# Mutations at the interface of a nanobody and pyridoxamine 5'-phosphate oxidase

The target was pyridoxamine 5'-phosphate oxidase from a Chloroflexota bacterium.

Target sequence: MNIPEPERPHMPDSFGFSIEDYPFEPMSWQWVTEQLQTARNYWVATTRPSGRPHSVPVWGVWVDDAFHFATDPKGVTARNLIENPESVVNLESGDEVVILEGRFELHDSTPAIQVAFNAKYDMPWGEDETIPVFTLRVKKALAWTEANFPSNATRWRF

Starting nanobody, numbered sequentially along the chain: EVQLVESGGGLVQPGGSLRLSCAASGFYFVLYRFSWVRQAPGKGLEWIGRIGIQGSTDYNPSLKSLVTISRDNSKNTLYLQMNSLRAEDTATYYCATEDSFPGPSRLDYWGQGTTVTVSS

Backbone model:
Amino acid sequence: MNIPEPERPHMPDSFGFSIEDYPFEPMSWQWVTEQLQTARNYWVATTRPSGRPHSVPVWGVWVDDAFHFATDPKGVTARNLIENPESVVNLESGDEVVILEGRFELHDSTPAIQVAFNAKYDMPWGEDETIPVFTLRVKKALAWTEANFPSNATRWRF
Amino acid sequence: EVQLVESGGGLVQPGGSLRLSCAASGFYFVLYRFSWVRQAPGKGLEWIGRIGIQGSTDYNPSLKSLVTISRDNSKNTLYLQMNSLRAEDTATYYCATEDSFPGPSRLDYWGQGTTVTVSS
Repeated sequence: MNIPEPERPHMPDSFGFSIEDYPFEPMSWQWVTEQLQTARNYWVATTRPSGRPHSVPVWGVWVDDAFHFATDPKGVTARNLIENPESVVNLESGDEVVILEGRFELHDSTPAIQVAFNAKYDMPWGEDETIPVFTLRVKKALAWTEANFPSNATRWRF
Repeated sequence: EVQLVESGGGLVQPGGSLRLSCAASGFYFVLYRFSWVRQAPGKGLEWIGRIGIQGSTDYNPSLKSLVTISRDNSKNTLYLQMNSLRAEDTATYYCATEDSFPGPSRLDYWGQGTTVTVSS
């Protein structure tokens, strides 16, 4: 995965400051991947057929430069993603922020995904049996910390 | 309501071929992996093979050269092609969904089965 150059995201004047008064001190991509690897819960936003938003926390893993999660095929999240694969995934913190935007693809899990899931959640999925997973193809990522906002507010466009 | 309906069974001569179908309705077919399973008269269940989300297959090693599983997501239909049939392939053939959330894989929804008889 080639990591694009970090950019400063757009900051509307309604924030009550001029962005030009702050140096651009971008977050590293390594910091982002460390947050994604260590988080236990991920918020996945999906769109119902009606257009109404849906958001739930899920268990997931960051493996092979991508986010993967499994969900009940009888549930709303799975149905929404089949009808509209566009999604946003964010971590829990508003103070150490990671937001991923992109499209999910459904596929059979790889051994690396299974190992990571079993290790992280202590949930054996049987003897290397594959399971259906949704994998996020990231189009855009946003990251910052509240402590250094807006200087470290960073966008990657893949 | 969830339904799996097998069809294509019947009488076939030894050495013949047969293609079974499994029509699915009442759920999002694309979200599921599927298995074929058979049960010969008076015998236990024998797993034939599985097909994944993207069409990859795994087969019972003893049947691998005789069977092919495929899926057509646009028709919500699963297929089992069987070749070089023998009398011992006489059985009721079932399709089933695989459920692996959460935990180990297990067969969840089953069809009613279709009977194949291999006989002169």

All structures and binding effects described here were predicted by computation, and none was measured.

## CDR1 along the target's helix and loops

In step 1, the nanobody mutation V30Y made the modelled interface deteriorate sharply. V30, in CDR1, had rested against I82 on a target helix, whereas the tyrosine variant could not be placed on the target with confidence. The larger ring may not have fitted where the compact valine did, although there was no reliable structure to confirm this. The starting design remained the parent.

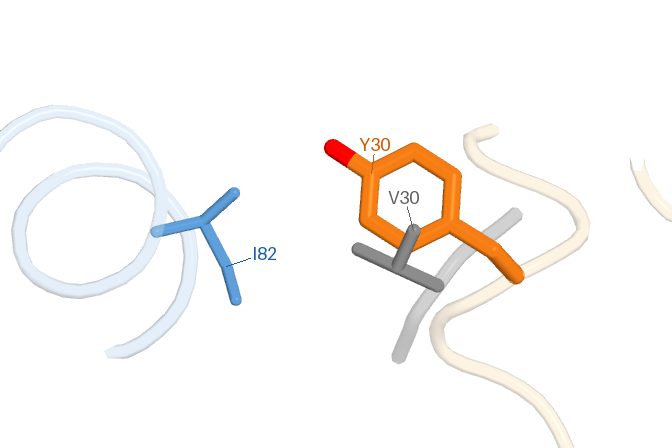
V30Y beside target I82, with the old side chain in gray, the new one in orange and the target in blue. Each close-up shows one of several predicted models, with close polar atoms joined by dashes; the text counts only contacts that most of the models share.

Step 2 introduced R33D, which underperformed the parent in silico by a wide margin. The CDR1 arginine had formed hydrogen bonds with target T130, including its backbone, and lain against target P132. With aspartate, no dependable binding mode emerged. A short acidic side chain can neither reach as far nor donate those bonds, and it was probably ill suited to a loop carrying target D128 and E129. R33 was kept.

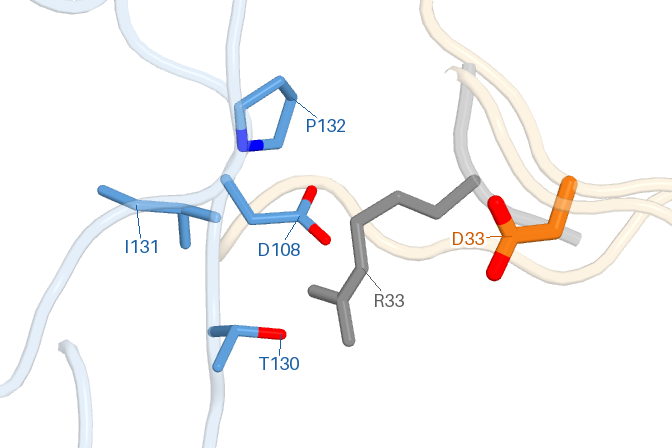
R33D with target D108, T130, I131 and P132.

## Around target K74 and the CDR2 face

With D99N in step 3, the modelled interface improved. This CDR3 position lay at the margin of contact: the aspartate had only grazed target K74, and the asparagine only grazed target I131. These contacts did not explain the gain, though removing a negative charge near a largely acidic surface may have helped. D99N was carried forward.

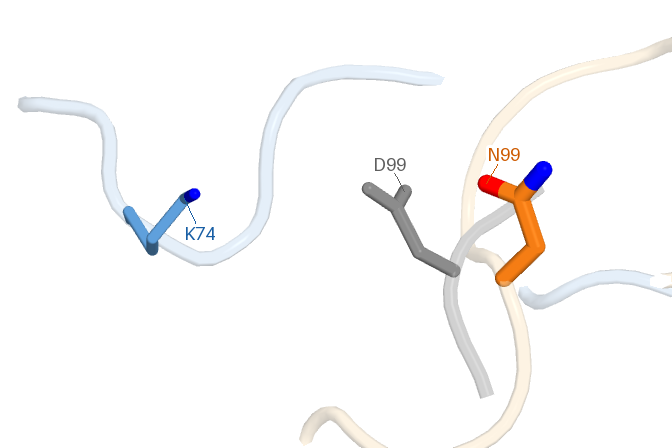
D99N near target K74.

Step 4 combined Y32F in CDR1 with G52S in CDR2, and the variant outperformed its parent in silico. Y32 had contacted target P73, and F32 extended that contact to target K74. G52 had scarcely reached target D108, whereas the serine formed a hydrogen bond with it, a natural pairing of hydroxyl and carboxylate.

The surroundings of target D108 also shifted: nanobody Q54 gained packing and a hydrogen bond to its backbone, while nanobody R33 lost a salt bridge to it and I53 stopped packing against it. This step alone could not apportion the benefit between the mutations, and both entered the parent.

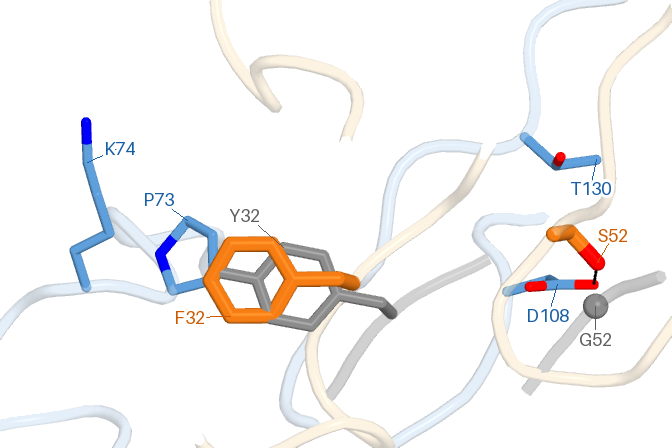
Y32F and G52S with target P73, K74, D108 and T130.

The modelled interface improved with D58K in step 5. Neither residue at this CDR2 position touched the target consistently. Elsewhere, nanobody R33 gained a hydrogen bond to the backbone of target E129, nanobody N99 settled against target P73, and the backbone of nanobody S100 bonded to target W125, which lost its contact with nanobody P102. The benefit was presumably indirect, perhaps reflecting a better charge match with the acidic site. The parent now carried Y32F, G52S, D58K and D99N.

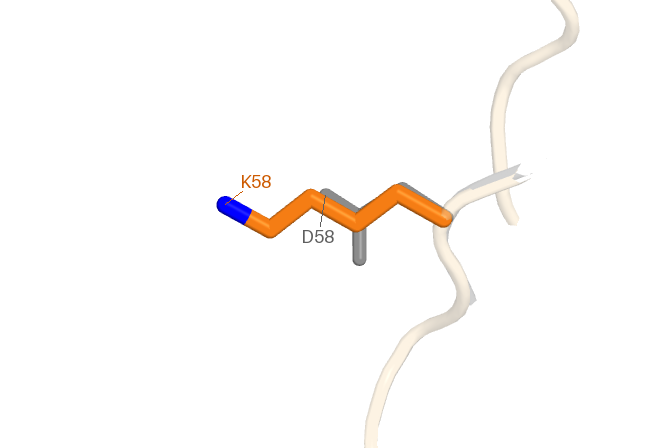
D58K, with no target residue close enough to be drawn.

In step 6, S52V underperformed this parent in silico. Valine still touched target D108 but could not supply the serine's hydrogen bond, and nanobody R33 and S105 lost hydrogen bonds to target E129. Placing a nonpolar group against a carboxylate, in place of a polar partner, was a plausible cause of the decline. Serine was retained.

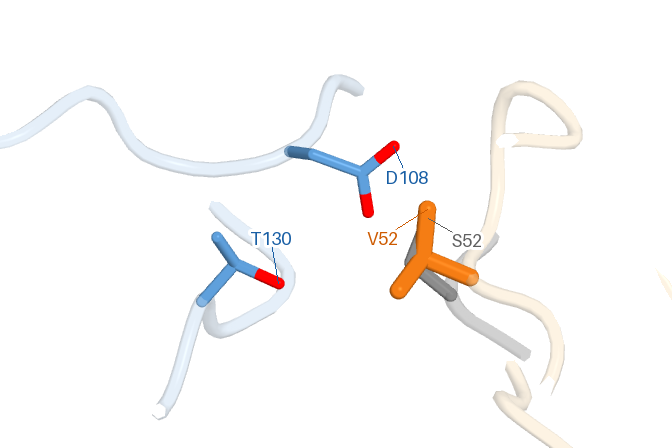
S52V with target D108 and T130.

Q54E, in step 7, performed about as well as the parent in silico. Like glutamine, glutamate lay against target H107 and D108 and formed a hydrogen bond to the latter's backbone. It also brought a negative charge close to that aspartate. The preserved contacts apparently mattered more than any repulsion, but the mutation offered no advantage and was not adopted.

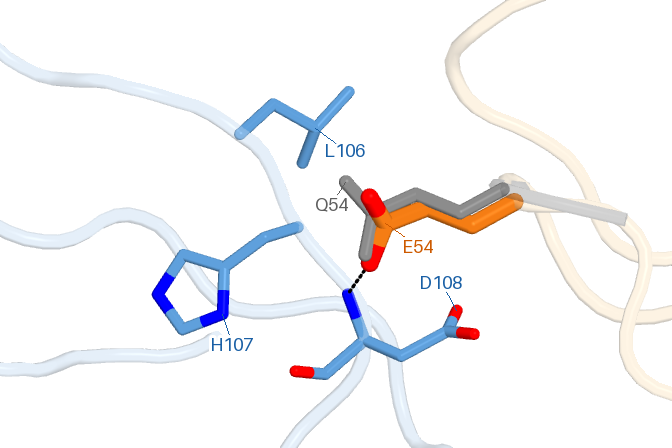
Q54E beside target L106, H107 and D108.

## The surface from target P73 to the strands

Step 8 tested the reversion F32Y, which left the modelled interface about as favorable as before. Tyrosine kept the contact with target P73 and gave up the one with target K74. Because restoring the hydroxyl cost little in this background, G52S was probably the main source of the gain in step 4. The parent kept F32.

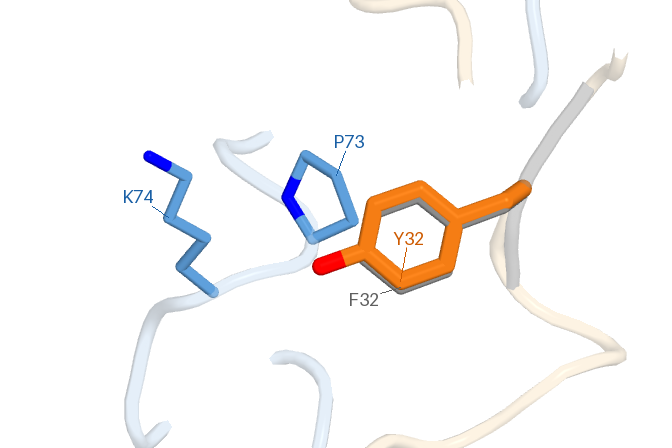
F32Y with target P73 and K74.

In step 9, L31F caused the modelled interface to deteriorate markedly. The CDR1 leucine had occupied a hydrophobic patch formed by target P73, A78, I82 and F134. Phenylalanine touched all of these and also reached target L106, yet the contacts that nanobody R33, N99 and S100 had gained in step 5 disappeared. A new salt bridge between nanobody R106 and target E129 did not compensate. The bulkier ring may have shifted the way the loops sat on the target, and leucine was retained.

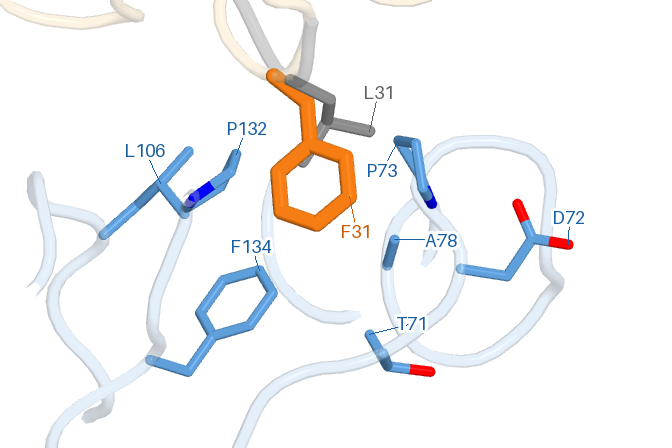
L31F among target residues including P73, A78, L106 and F134.

The N99L variant of step 10 was on a par with the parent in silico. In the parent, N99 formed a hydrogen bond with target D72 and leaned on target P73. Leucine preserved only the proline contact, while nanobody F101 picked up a contact with target W59. The hydrogen bond thus seemed dispensable or replaceable, consistent with the idea that step 3 had helped by removing a charge. N99 stayed.

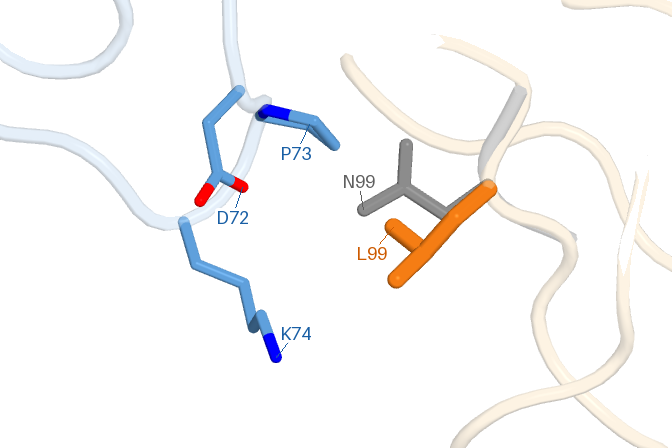
N99L with target D72, P73 and K74.

Step 11 introduced I53M in CDR2, and the variant greatly underperformed in silico. Both side chains contacted target L106, H107 and P132. With methionine, however, the backbone at position 53 no longer formed its hydrogen bond to target D108, and nanobody S105 lost its bond to target E129. The branched, less flexible isoleucine may have held the loop in a way that hydrophobicity alone could not. The mutation was discarded.

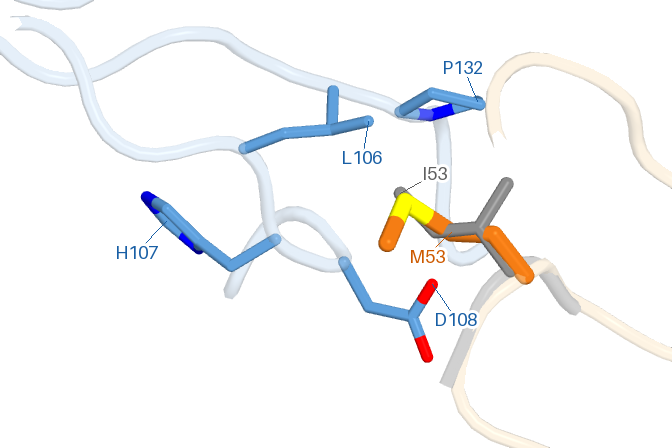
I53M against target L106, H107, D108 and P132.

With F32W in step 12, the modelled interface neither improved nor deteriorated appreciably. Tryptophan covered target P73 and K74 as phenylalanine had. The nanobody's own D108 gained packing against target K74, while the backbone of nanobody G103 lost a hydrogen bond to target W125. Position 32 appeared to accept any of the aromatic rings tried, possibly because each could lie against the proline. The parent was unchanged.

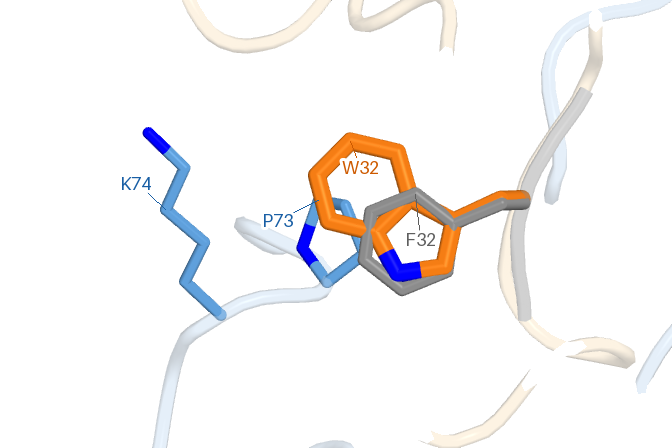
F32W with target P73 and K74.

## The CDR3 contact surface and the CDR1 and CDR2 patches

In step 13, F101W roughly matched the parent in silico. The CDR3 phenylalanine had nestled against target A70, T71, M123 and W125. Tryptophan retained these neighbors and extended to target W59, D72 and F117. The site seemed to have room for a larger ring, but broader contact brought no clear predicted benefit, and F101 was kept.

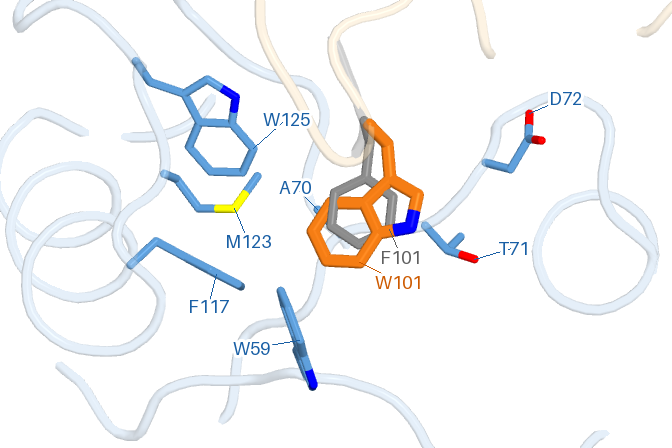
F101W among target W59, A70, T71, D72, F117, M123 and W125.

Step 14 paired Y28E with L31W in CDR1, and the modelled interface deteriorated severely. Y28 had lain along target R79 and E83, forming a hydrogen bond with the latter, whereas glutamate made no lasting contact. W31 touched target I82 and L106 but lost the leucine's contacts with target P73, A78 and F134. Nanobody V30 also left target I82, and nanobody R33 lost its hold on target E129.

Repulsion from target E83 and crowding at the hydrophobic patch were both plausible, and the latter agreed with the L31F result. Their contributions could not be separated, and neither mutation was carried forward.

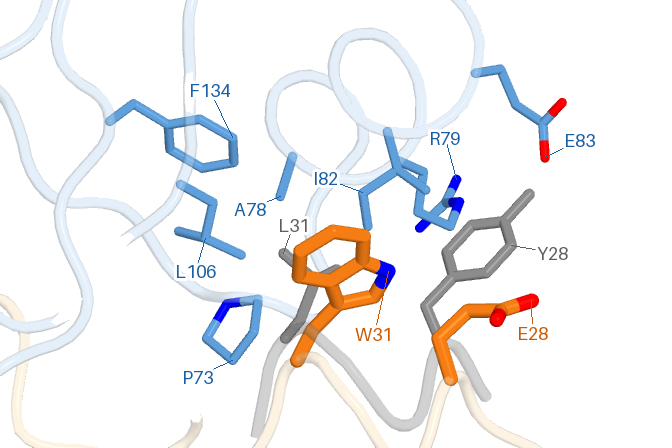
Y28E and L31W with target P73, A78, R79, I82, E83, L106 and F134.

I53N, in step 15, underperformed the parent substantially in silico. Asparagine retained the contact with target P132 but lost those with target L106 and H107, along with the hydrogen bond from its own backbone to target D108. Nanobody F101 also drew away from target M123 and W125. Together with I53M, this suggested that the position depended on both the shape and the nonpolar character of isoleucine, which was retained.

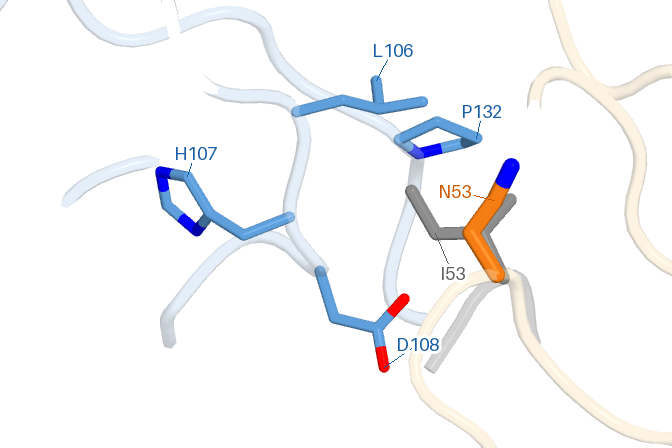
I53N with target L106, H107, D108 and P132.

In step 16, G103L made little difference to performance in silico. The CDR3 glycine had formed a backbone hydrogen bond to target W125, which leucine replaced with side-chain packing against target P124 and W125. Nanobody S100 also lost its bond to that tryptophan, and nanobody R33 exchanged a hydrogen bond to target E129 for one to T130. The added packing may have offset the lost polar contacts. The mutation was not adopted.

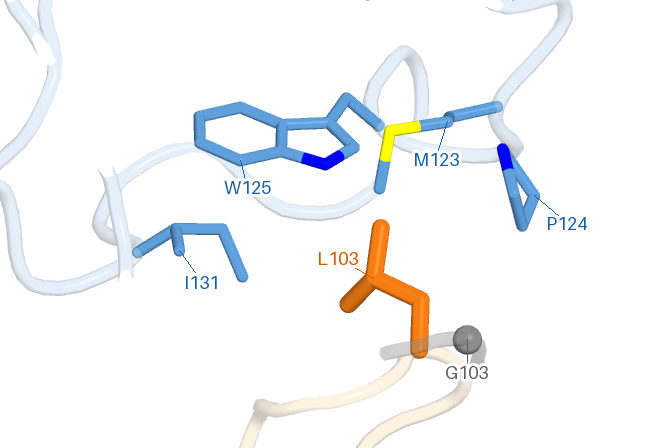
G103L beside target M123, P124, W125 and I131.

## The whole interface

The best design was the parent established in step 5, carrying Y32F, G52S, D58K and D99N. It far outperformed the starting nanobody in silico, and its interface was predicted with confidence.

Final nanobody sequence: EVQLVESGGGLVQPGGSLRLSCAASGFYFVLFRFSWVRQAPGKGLEWIGRISIQGSTKYNPSLKSLVTISRDNSKNTLYLQMNSLRAEDTATYYCATENSFPGPSRLDYWGQGTTVTVSS

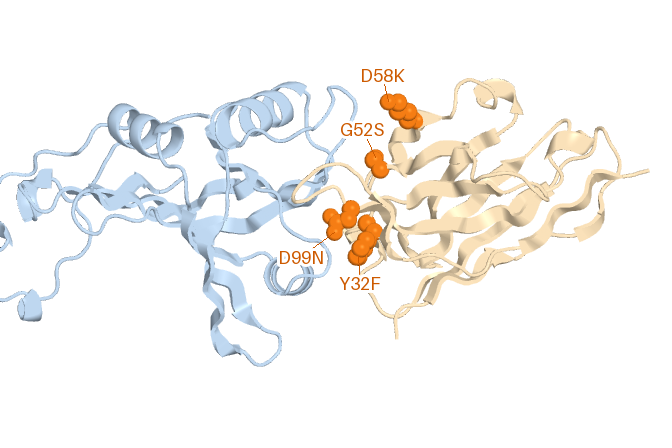
The final complex, with the target in pale blue, the nanobody in pale orange and the side chains that differ from the start as orange spheres.

The predictions favored closely fitting aliphatic side chains on the target's nonpolar surfaces: nanobody V30 on target I82, nanobody L31 among target P73, A78, I82 and F134, and nanobody I53 against target L106, H107 and P132. Aromatic rings suited nanobody position 32, over target P73, and position 101, near target M123 and W125, with little preference among those tried. Nanobody Y28 contacted target R79 and E83, although its contribution was never isolated.

Toward the target's acidic residues, the predictions favored hydrogen-bond donors and positive charge, notably nanobody R33 at target E129 and nanobody S52 at target D108. They also preferred lysine over aspartate at nanobody position 58, and a neutral residue over aspartate at 99. Added negative charge was not always penalized, since glutamate was tolerated at 54.

By these predictions, the choices to avoid in the nanobody were aromatic bulk at 30 or 31, aspartate at 33, valine at 52, and a flexible or polar replacement for isoleucine at 53. Enlarging a side chain to touch more of the target did not by itself improve predicted binding.